Substitutions in an antibody Fv directed at a nucleotidyltransferase domain-containing protein

The target was a nucleotidyltransferase domain-containing protein from a Chloroflexota bacterium.

Target sequence: MQSDASAMISEAKHAILEKAGKHVRLLVLYGSEARREATPESDIDLLVVLDVRDASAEQLMEDAVYDVMWKHGFPRLVSLCFMTAGDFQRQSQRGYSFVRNVEEEGIVLWQAA

Starting heavy and light variable domains, each numbered sequentially: VH: QVQLQQWGAGLLKPSETLSLTCAVYGVSHRKTTVYWIRQPPGKGLEWIGEIIGDVATEYNPSLKSRVTISVDTSKNQFSLKLSSVTAADTAVYYCARKKRRLTGLSVTVDLIWGQGTMVTVSS VL: DIQMTQSPSSLSASVGDRVTITCRASQSISKYLNWYQQKPGKAPKLLIYAASTLQSGVPSRFSGSGSGTDFTLTISSLQPEDFATYYCQQTDVIPYTFGQGTKLEIK

Structure prediction before any mutation:
């Protein structure tokens, strides 16, 4: 179960970066998996921070991550949340709880320079 | 100050499995990336792979069929295993620990190295 | 795999000289490039990451520049302790490949 989650996280990271890596500023695992409070029913929550919102690129990333889930037989769901870099920075400066939790509990999987 | 200590068998015969351990002190494995590199004597560096906490692994494709990187979370000990070794696997093996702290879009990086372990595979 | 080609392979220089080492990637790696210093018998030491960001504790005589495929490490005034081998490493695409190294000898 944990080994399935680790493999899925690694493959999802690869898939996201392959489809839209030049637009991705930050990729973070958050939620119960990052806190080690996940159950077999818990989603694997990934935050994708982009330069700009792009419906086509976002759909490509969603489709690629769906294929990862399909290959593993859906032992867990991988849920993507998209934000722009501007929104992330603004919410960080304002101390909004979601971004604060990501900063404190999140595991950075990838970051642009 | 965080220290890394690494150990493992330094002399192997062909076909054996290389097994090295890297102990990380003073930090939680959850916020740590540990990666392994190697350096054949008198030659350059090769990235072997890494583990992000206990949640994700990445491997050099040239080694992926033979390599496993893992963590014992109760001991903060990271392991490198490389199966079916040959003389070409003779090298100094290093582990390194990278800690990331996220504030806004800024990520600060703190990098610490192990001392290296010489592994010789007899021919 | 992305090939990283360093130039020169070796050089000799005197204390006080300005030293420049270059690194070329076989495809664009944006700014995802690290520079390392390695002294005999020691682990590599990170000098610069993200092409130009100086690691904490590294002397200001070290600087990095470049983007895309061409990158430069500069030592503005060479010191005796700078005798070492220098490596670049791309960190854009796995495998995170290193250059072949540049051996710097102090005369």
């Amino acid at each position: 179960m944990q080994s399935d989650a680790s493999a899925m996280i690694s493959e999802a990271k690869h898939a996201i970066l392959e489809k839209a890596g030049k637009h991705v500023r930050l990729l973070v695992l958050y939620g119960s998996e990052a806190r080690r409070e996940a159950t077999p029913e818990s989603d694997i929550d990934l935050l994708v921070v982009l330069d700009v919102r792009d419906a086509s690129a976002e759909q490509l990333m969603e489709d690629a991550v769906y294929d990862v889930m399909w290959k593993h037989g859906f032992p867990r769901l991988v849920s993507l949340c998209f934000m722009t870099a501007g929104d992330f920075q603004r919410q960080s400066q304002r101390g909004y709880s979601f971004v604060r939790n990501v900063e404190e509990e999140g595991i950075v999987l990838w970051q642009a320079a | 100050q965080v220290q890394l200590q690494q150990w493992g068998a330094g002399l192997l015969k062909p076909s054996e499995t290389l097994s090295l351990t890297c102990a990380v002190y003073g930090v939680s494995h959850r916020k740590t990336t540990v990666y392994w590199i190697r350096q054949p004597p008198g030659k350059g560096l090769e990235w072997i792979g890494e583990i992000i906490g206990d949640v994700a692994t990445e491997y050099n494709p040239s080694l992926k069929s033979r390599v496993t990187i893992s963590v014992d979370t109760s001991k903060n000990q990271f392991s490198l295993k490389l199966s079916s070794v040959t003389a070409a696997d003779t090298a100094v093996y290093y582990c390194a620990r990278k800690k990331r702290r996220l504030t806004g879009l800024s990520v600060t990086v703190d990098l610490i190295w192990g001392q290296g372990t010489m592994v010789t595979v007899s021919s | 795999d992305i090939q990283m080609t360093q130039s020169p392979s070796s050089l000799s220089a005197s204390v006080g000289d300005r030293v420049t080492i270059t690194c070329r990637a076989s495809q664009s790696i944006s700014k995802y490039l690290n520079w390392y210093q390695q002294k005999p018998g020691k682990a590599p030491k990170l000098l610069i990451y993200a092409a130009s960001t100086l690691q904490s504790g590294v002397p200001s005589r070290f600087s990095g520049s470049g983007s895309g495929t061409d990158f430069t490490l500069t030592i503005s005034s060479l010191q005796p302790e700078d005798f070492a081998t220098y490596y670049c490493q791309q960190t854009d695409v796995i495998p995170y490949t290193f250059g072949q190294g540049t051996k710097l000898e102090i005369k």

The structures and binding outcomes below were all computed, and none came from measurement.

Variant 1. The first substitution was V to I at heavy position 107, in CDR-H3. It was predicted not to change binding to the target. The valine had packed against target Q111, and the isoleucine did the same. Both side chains are branched and nonpolar, and the extra carbon found no new partner. The starting design remained the reference, the best design so far.

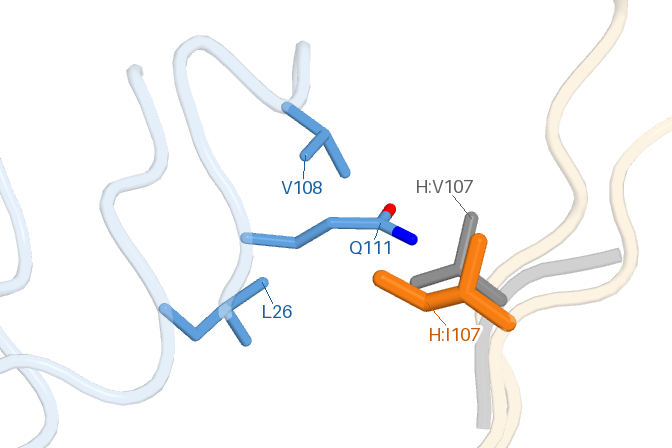
V to I at heavy position 107 near target L26, V108 and Q111, with the old side chain in gray, the new one in orange and target residues in blue. The close-ups each come from a single predicted structure, whose polar contacts are dashed; some don't hold up in repeat predictions, and the text doesn't count them.

Variant 2. Substituting A to I at heavy position 56, in CDR-H2, was predicted to render the binder more potent than the reference. The alanine had only grazed S6, I9 and S10 on a target helix, whereas the isoleucine packed against them. Neighboring heavy V55 also gained contact with target I9, although heavy I52 lost its packing on target L109 and heavy T57 its backbone hydrogen bond to target S10. The larger nonpolar side chain plausibly filled space that alanine had left open. This variant became the reference.

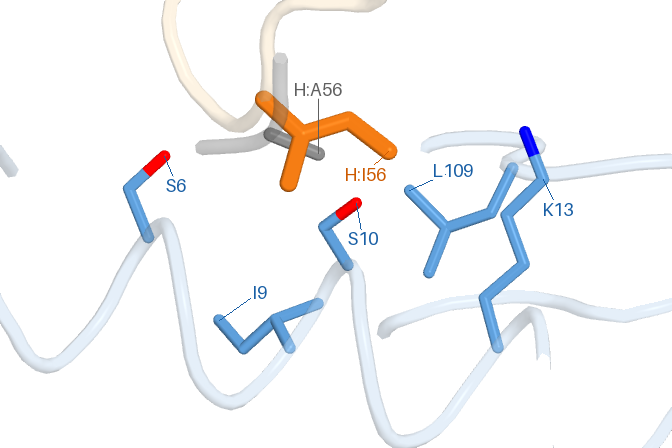
A to I at heavy position 56, with target S6, I9, S10, K13 and L109.

Variant 3. With D to L applied at light position 92, in CDR-L3, predicted binding was enhanced. The aspartate had formed a salt bridge with target K22, and the leucine instead packed on target G21. Elsewhere, light Y32 gained a hydrogen bond to the backbone of target V24, heavy I52 regained target L109, and heavy E58 packed on target K13. Contacts of heavy V55 with target I9 and of light Y32 with target A113 were lost. Glycine leaves the helix surface open to a close nonpolar contact, which may have been worth more than a salt bridge competing with water. The substitution was carried forward in the new reference.

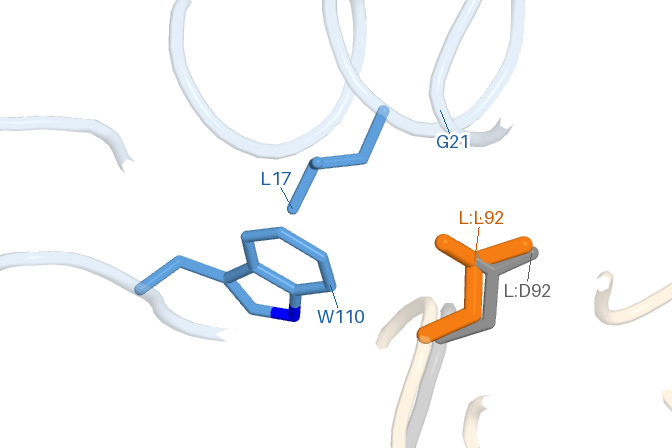
D to L at light position 92, with the old binder laid onto the new pose beside target L17, G21 and W110.

Variant 4. The variant with I to T at light position 94, also in CDR-L3, was computed to bind more strongly. The isoleucine had packed on target H14, while the threonine made only glancing contact with target K13 and H14. Light Y32 gained packing on target G21 and light L92 a backbone hydrogen bond to target W110, while heavy R100 lost a hydrogen bond to the backbone of target V108. The threonine's own contacts did not explain the gain, but a smaller side chain may have let the light-chain loops settle more favorably. This variant, which retained heavy I56 and light L92, became the reference.

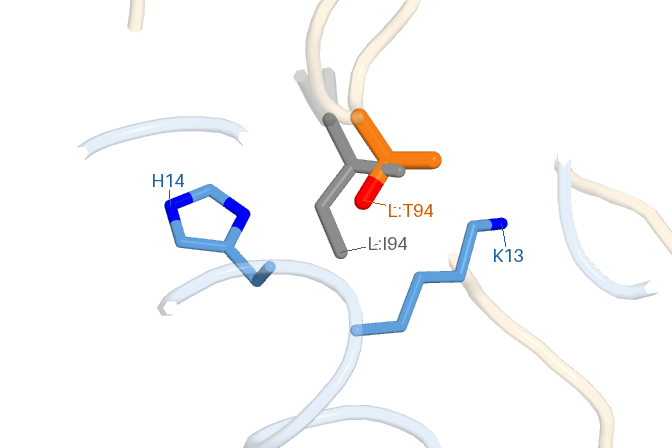
I to T at light position 94, with target K13 and H14.

Variant 5. L to Y at heavy position 105, in CDR-H3, was expected to leave binding as it was. The leucine had packed on target A85 and F88 and made a backbone hydrogen bond to target Q89. The tyrosine packed on target R25, A85 and Q89, without the F88 contact or that bond. Nearby, heavy L102 gained packing on target V28 and V102, and heavy G104 lost its backbone hydrogen bond to target E103. The loop appeared to exchange one set of contacts for another of similar value, and the reference was kept.

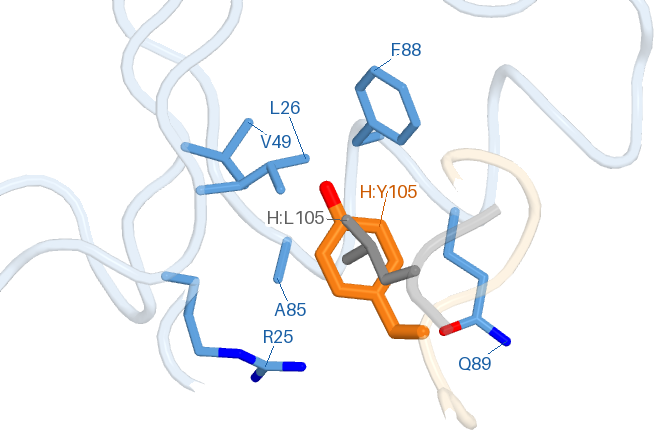
L to Y at heavy position 105, with target R25, A85, F88 and Q89.

Variant 6. When K to D was made at heavy position 31, in CDR-H1, predicted binding stayed level. The lysine had donated hydrogen bonds to the backbone of target E103, E104 and G106. The aspartate, shorter and opposite in charge, held no stable contact with the target. Heavy R30 gained a hydrogen bond to the backbone of target E105, and heavy L105 lost its bond to target Q89. Either the lysine's bonds contributed little or the neighboring arginine compensated for them. The substitution was not retained.

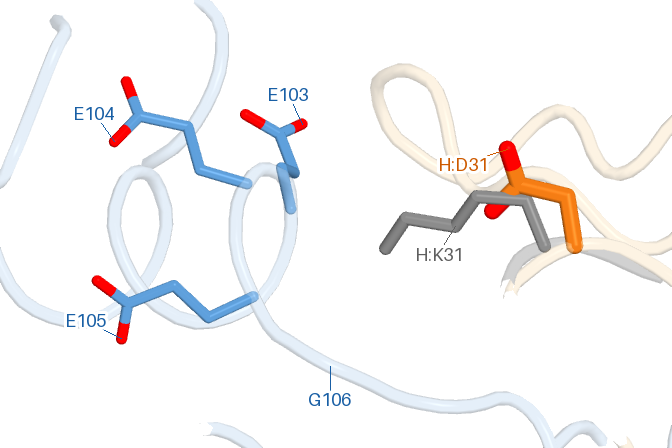
K to D at heavy position 31, with target E103, E104, E105 and G106.

Variant 7. The next substitution was I to Y at heavy position 56. It was predicted to hurt binding to the target. Like the isoleucine, the tyrosine packed on target S6 and S10, but it reached target L109 in place of I9. Heavy V55 gained contact with target M1 and heavy R100 bonded to the backbone of target V108, while heavy K31 lost its bonds to target E104 and G106, and heavy L105 its bond to target Q89. Variant 6 had tolerated those losses, so the likelier cause was a long, flat ring fitting the helix less well than a compact branched chain. Isoleucine was kept.

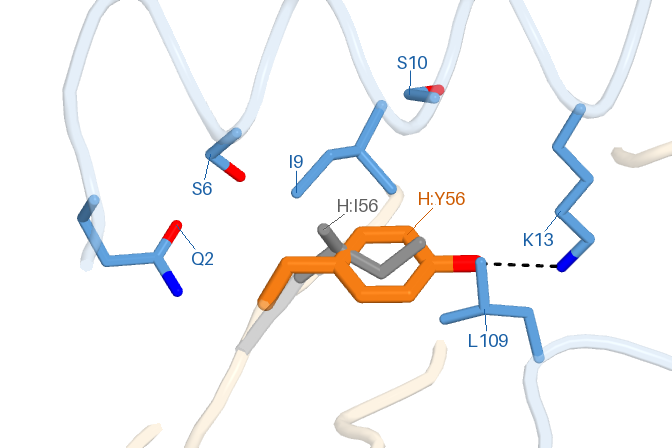
I to Y at heavy position 56, with target S6, I9, S10 and L109.

Variant 8. Substituting T to N at light position 94 was predicted to render the binder less potent than the reference. The threonine had brushed target K13 and H14, and the asparagine brushed only H14. Heavy V55 gained contact with target M1, but a salt bridge between heavy E50 and target K13 disappeared. Since threonine outperformed both isoleucine and asparagine, polarity alone could not account for the preference. Its compact shape may have best accommodated the neighboring charge pairs around target K13. The reference was unchanged.

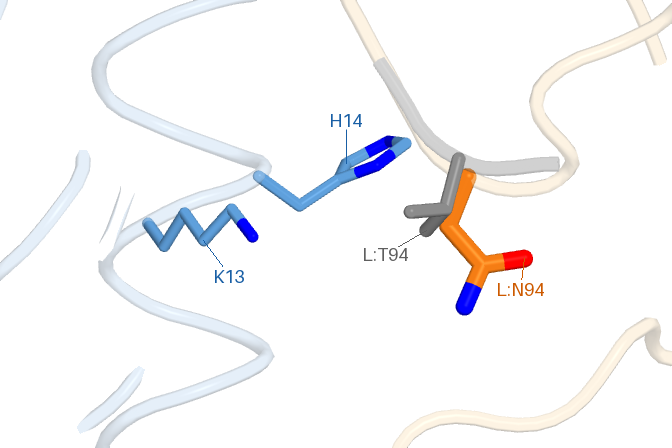
T to N at light position 94, with target K13 and H14.

Variant 9. With L to P applied at heavy position 105, predicted binding was maintained. The proline packed only on target Q89, giving up the leucine's contacts with target A85 and F88 and the backbone hydrogen bond to Q89. Heavy L102 also lost target F88, while heavy R30 gained a bond to the backbone of target E105. Similar results for leucine, tyrosine and proline suggested that this position depended little on any particular side chain. Leucine stayed in the reference.

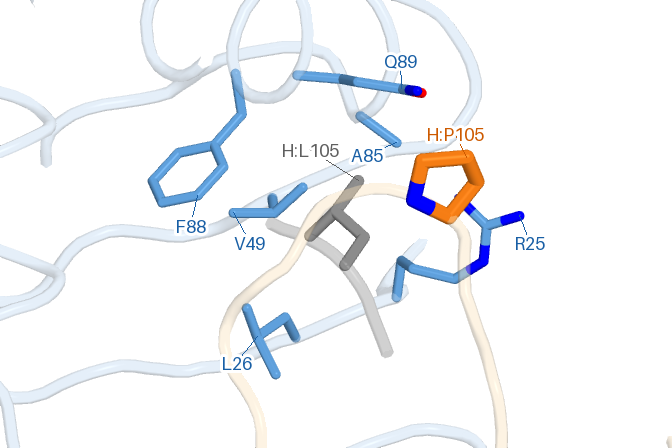
L to P at heavy position 105, with target A85, F88 and Q89.

Variant 10. The variant with E to Q at heavy position 58, in CDR-H2, was computed to bind less strongly. The glutamate had packed on target K13, formed a salt bridge with it and hydrogen bonded to target S10. The glutamine still packed on K13 and hydrogen bonded to it, but lacked both the salt bridge and the S10 bond. Heavy K31 and L105 lost bonds to target E104 and Q89, respectively, and light L92 replaced light Y32 against target G21. Because glutamine is nearly the same shape as glutamate, the missing negative charge was the most plausible cause. Glutamate was kept.

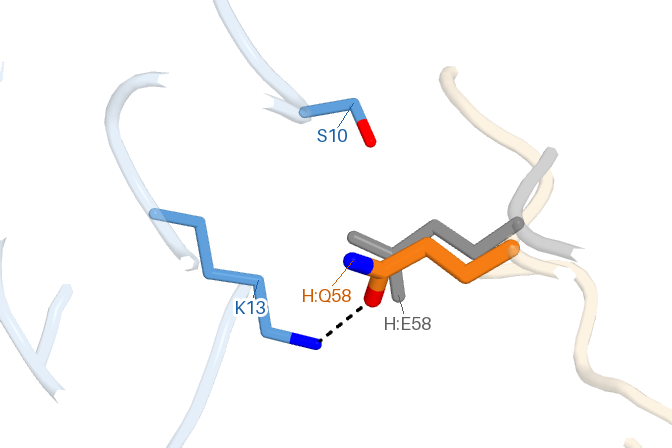
E to Q at heavy position 58, with target S10 and K13.

Variant 11. Y to R at light position 49, in the framework, was expected to leave binding unaltered. The tyrosine had packed on A113, the last residue of the target sequence. The arginine scarcely reached it, and light A50 took up the packing instead. This contact with the end of the chain was apparently easy to replace, and the reference stood.

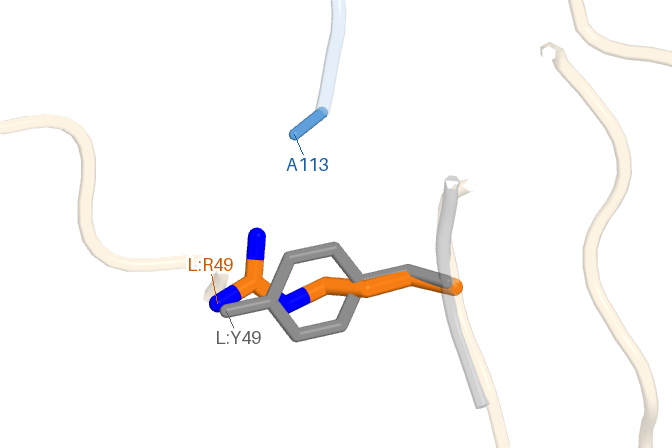
Y to R at light position 49, with target A113.

Variant 12. When I to V was made at heavy position 52, in CDR-H2, predicted binding held steady. Both side chains packed on target L109, so the shorter one seemed sufficient. In CDR-H3, heavy L102 exchanged target F88 for V28 and V102, and heavy L105 gained packing on target Q89. Heavy E58 lost its hydrogen bond to target S10 without an overall penalty, consistent with its charge being the more important feature. The substitution was not carried forward.

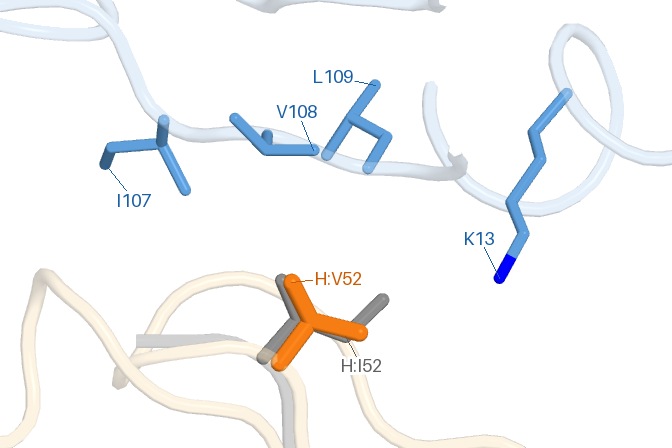
I to V at heavy position 52, with target K13, I107, V108 and L109.

Variant 13. The next substitution was I to R at heavy position 56. It was predicted to hurt binding severely. The isoleucine had packed on target S6, I9 and S10, but the arginine variant could not be placed reliably on the target, so no new contacts could be assigned. A long, charged side chain may have been hard to bury at a site that favored compact nonpolar packing, particularly with the positive target K13 nearby. Isoleucine was again kept.

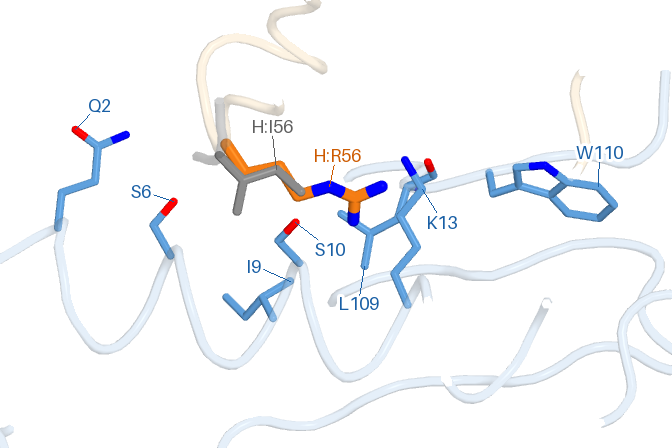
I to R at heavy position 56, with the variant laid onto the reference pose beside target S6, I9, S10 and K13.

Variant 14. Substituting T to W at heavy position 103, in CDR-H3, was predicted to leave the binder about as potent as the reference. The threonine had only skimmed target E103, and the much larger tryptophan skimmed target F88, Q89, S92 and E103 without packing firmly. Heavy G104 lost its backbone bond to target E103, and heavy L105 lost its packing on target F88 and its bond to Q89. The added bulk apparently found no pocket to fill, and the reference was unchanged.

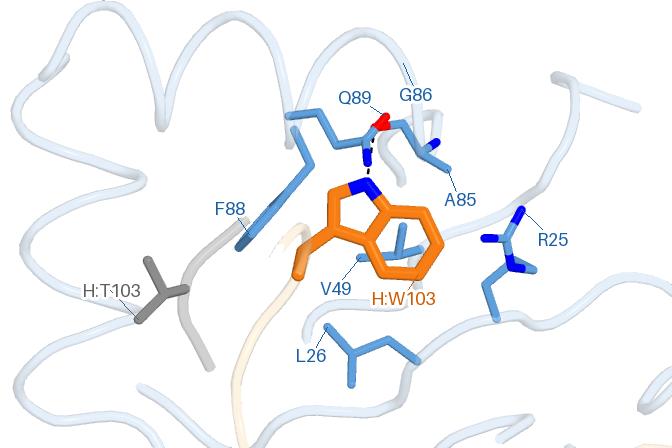
T to W at heavy position 103, with the old binder laid onto the new pose beside target A85, F88 and Q89.

The best design overall was variant 4, which combined A to I at heavy position 56, D to L at light position 92 and I to T at light position 94. Its interface was modelled with confidence, and it was predicted to bind far better than the starting design.

Final heavy and light sequences: VH: QVQLQQWGAGLLKPSETLSLTCAVYGVSHRKTTVYWIRQPPGKGLEWIGEIIGDVITEYNPSLKSRVTISVDTSKNQFSLKLSSVTAADTAVYYCARKKRRLTGLSVTVDLIWGQGTMVTVSS VL: DIQMTQSPSSLSASVGDRVTITCRASQSISKYLNWYQQKPGKAPKLLIYAASTLQSGVPSRFSGSGSGTDFTLTISSLQPEDFATYYCQQTLVTPYTFGQGTKLEIK

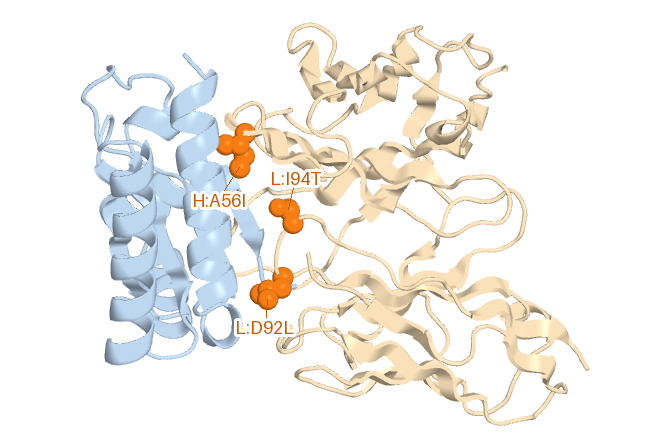
The whole final complex, with the target in pale blue, the binder in pale orange and side chains that differ from the start as orange spheres.

The predictions favored a close fit along the target helix running from S6 to E18 and on to G21. Heavy position 56 was best served by a medium-sized, branched nonpolar side chain against target S6, I9 and S10. Heavy position 58 favored a negative charge for target K13, which also paired with heavy E50. Light position 92 favored leucine over aspartate, and in the final model it packed on target L17 and bonded through its backbone to target W110. Light position 94 favored a compact threonine. Supporting contacts included heavy I52 on target L109, where valine also served, and several that were never substituted: heavy D54 with target R36, heavy V55 with target L29 and I107, heavy L102 with target L26, F88 and E103, and light Y32 with target G21, V24, W110 and A112.

The substitutions tried at heavy positions 31, 103, 105 and 107 and light position 49 made little predicted difference. The predictions argued against tyrosine and especially arginine at heavy position 56, asparagine at light position 94, and removal of the charge at heavy position 58.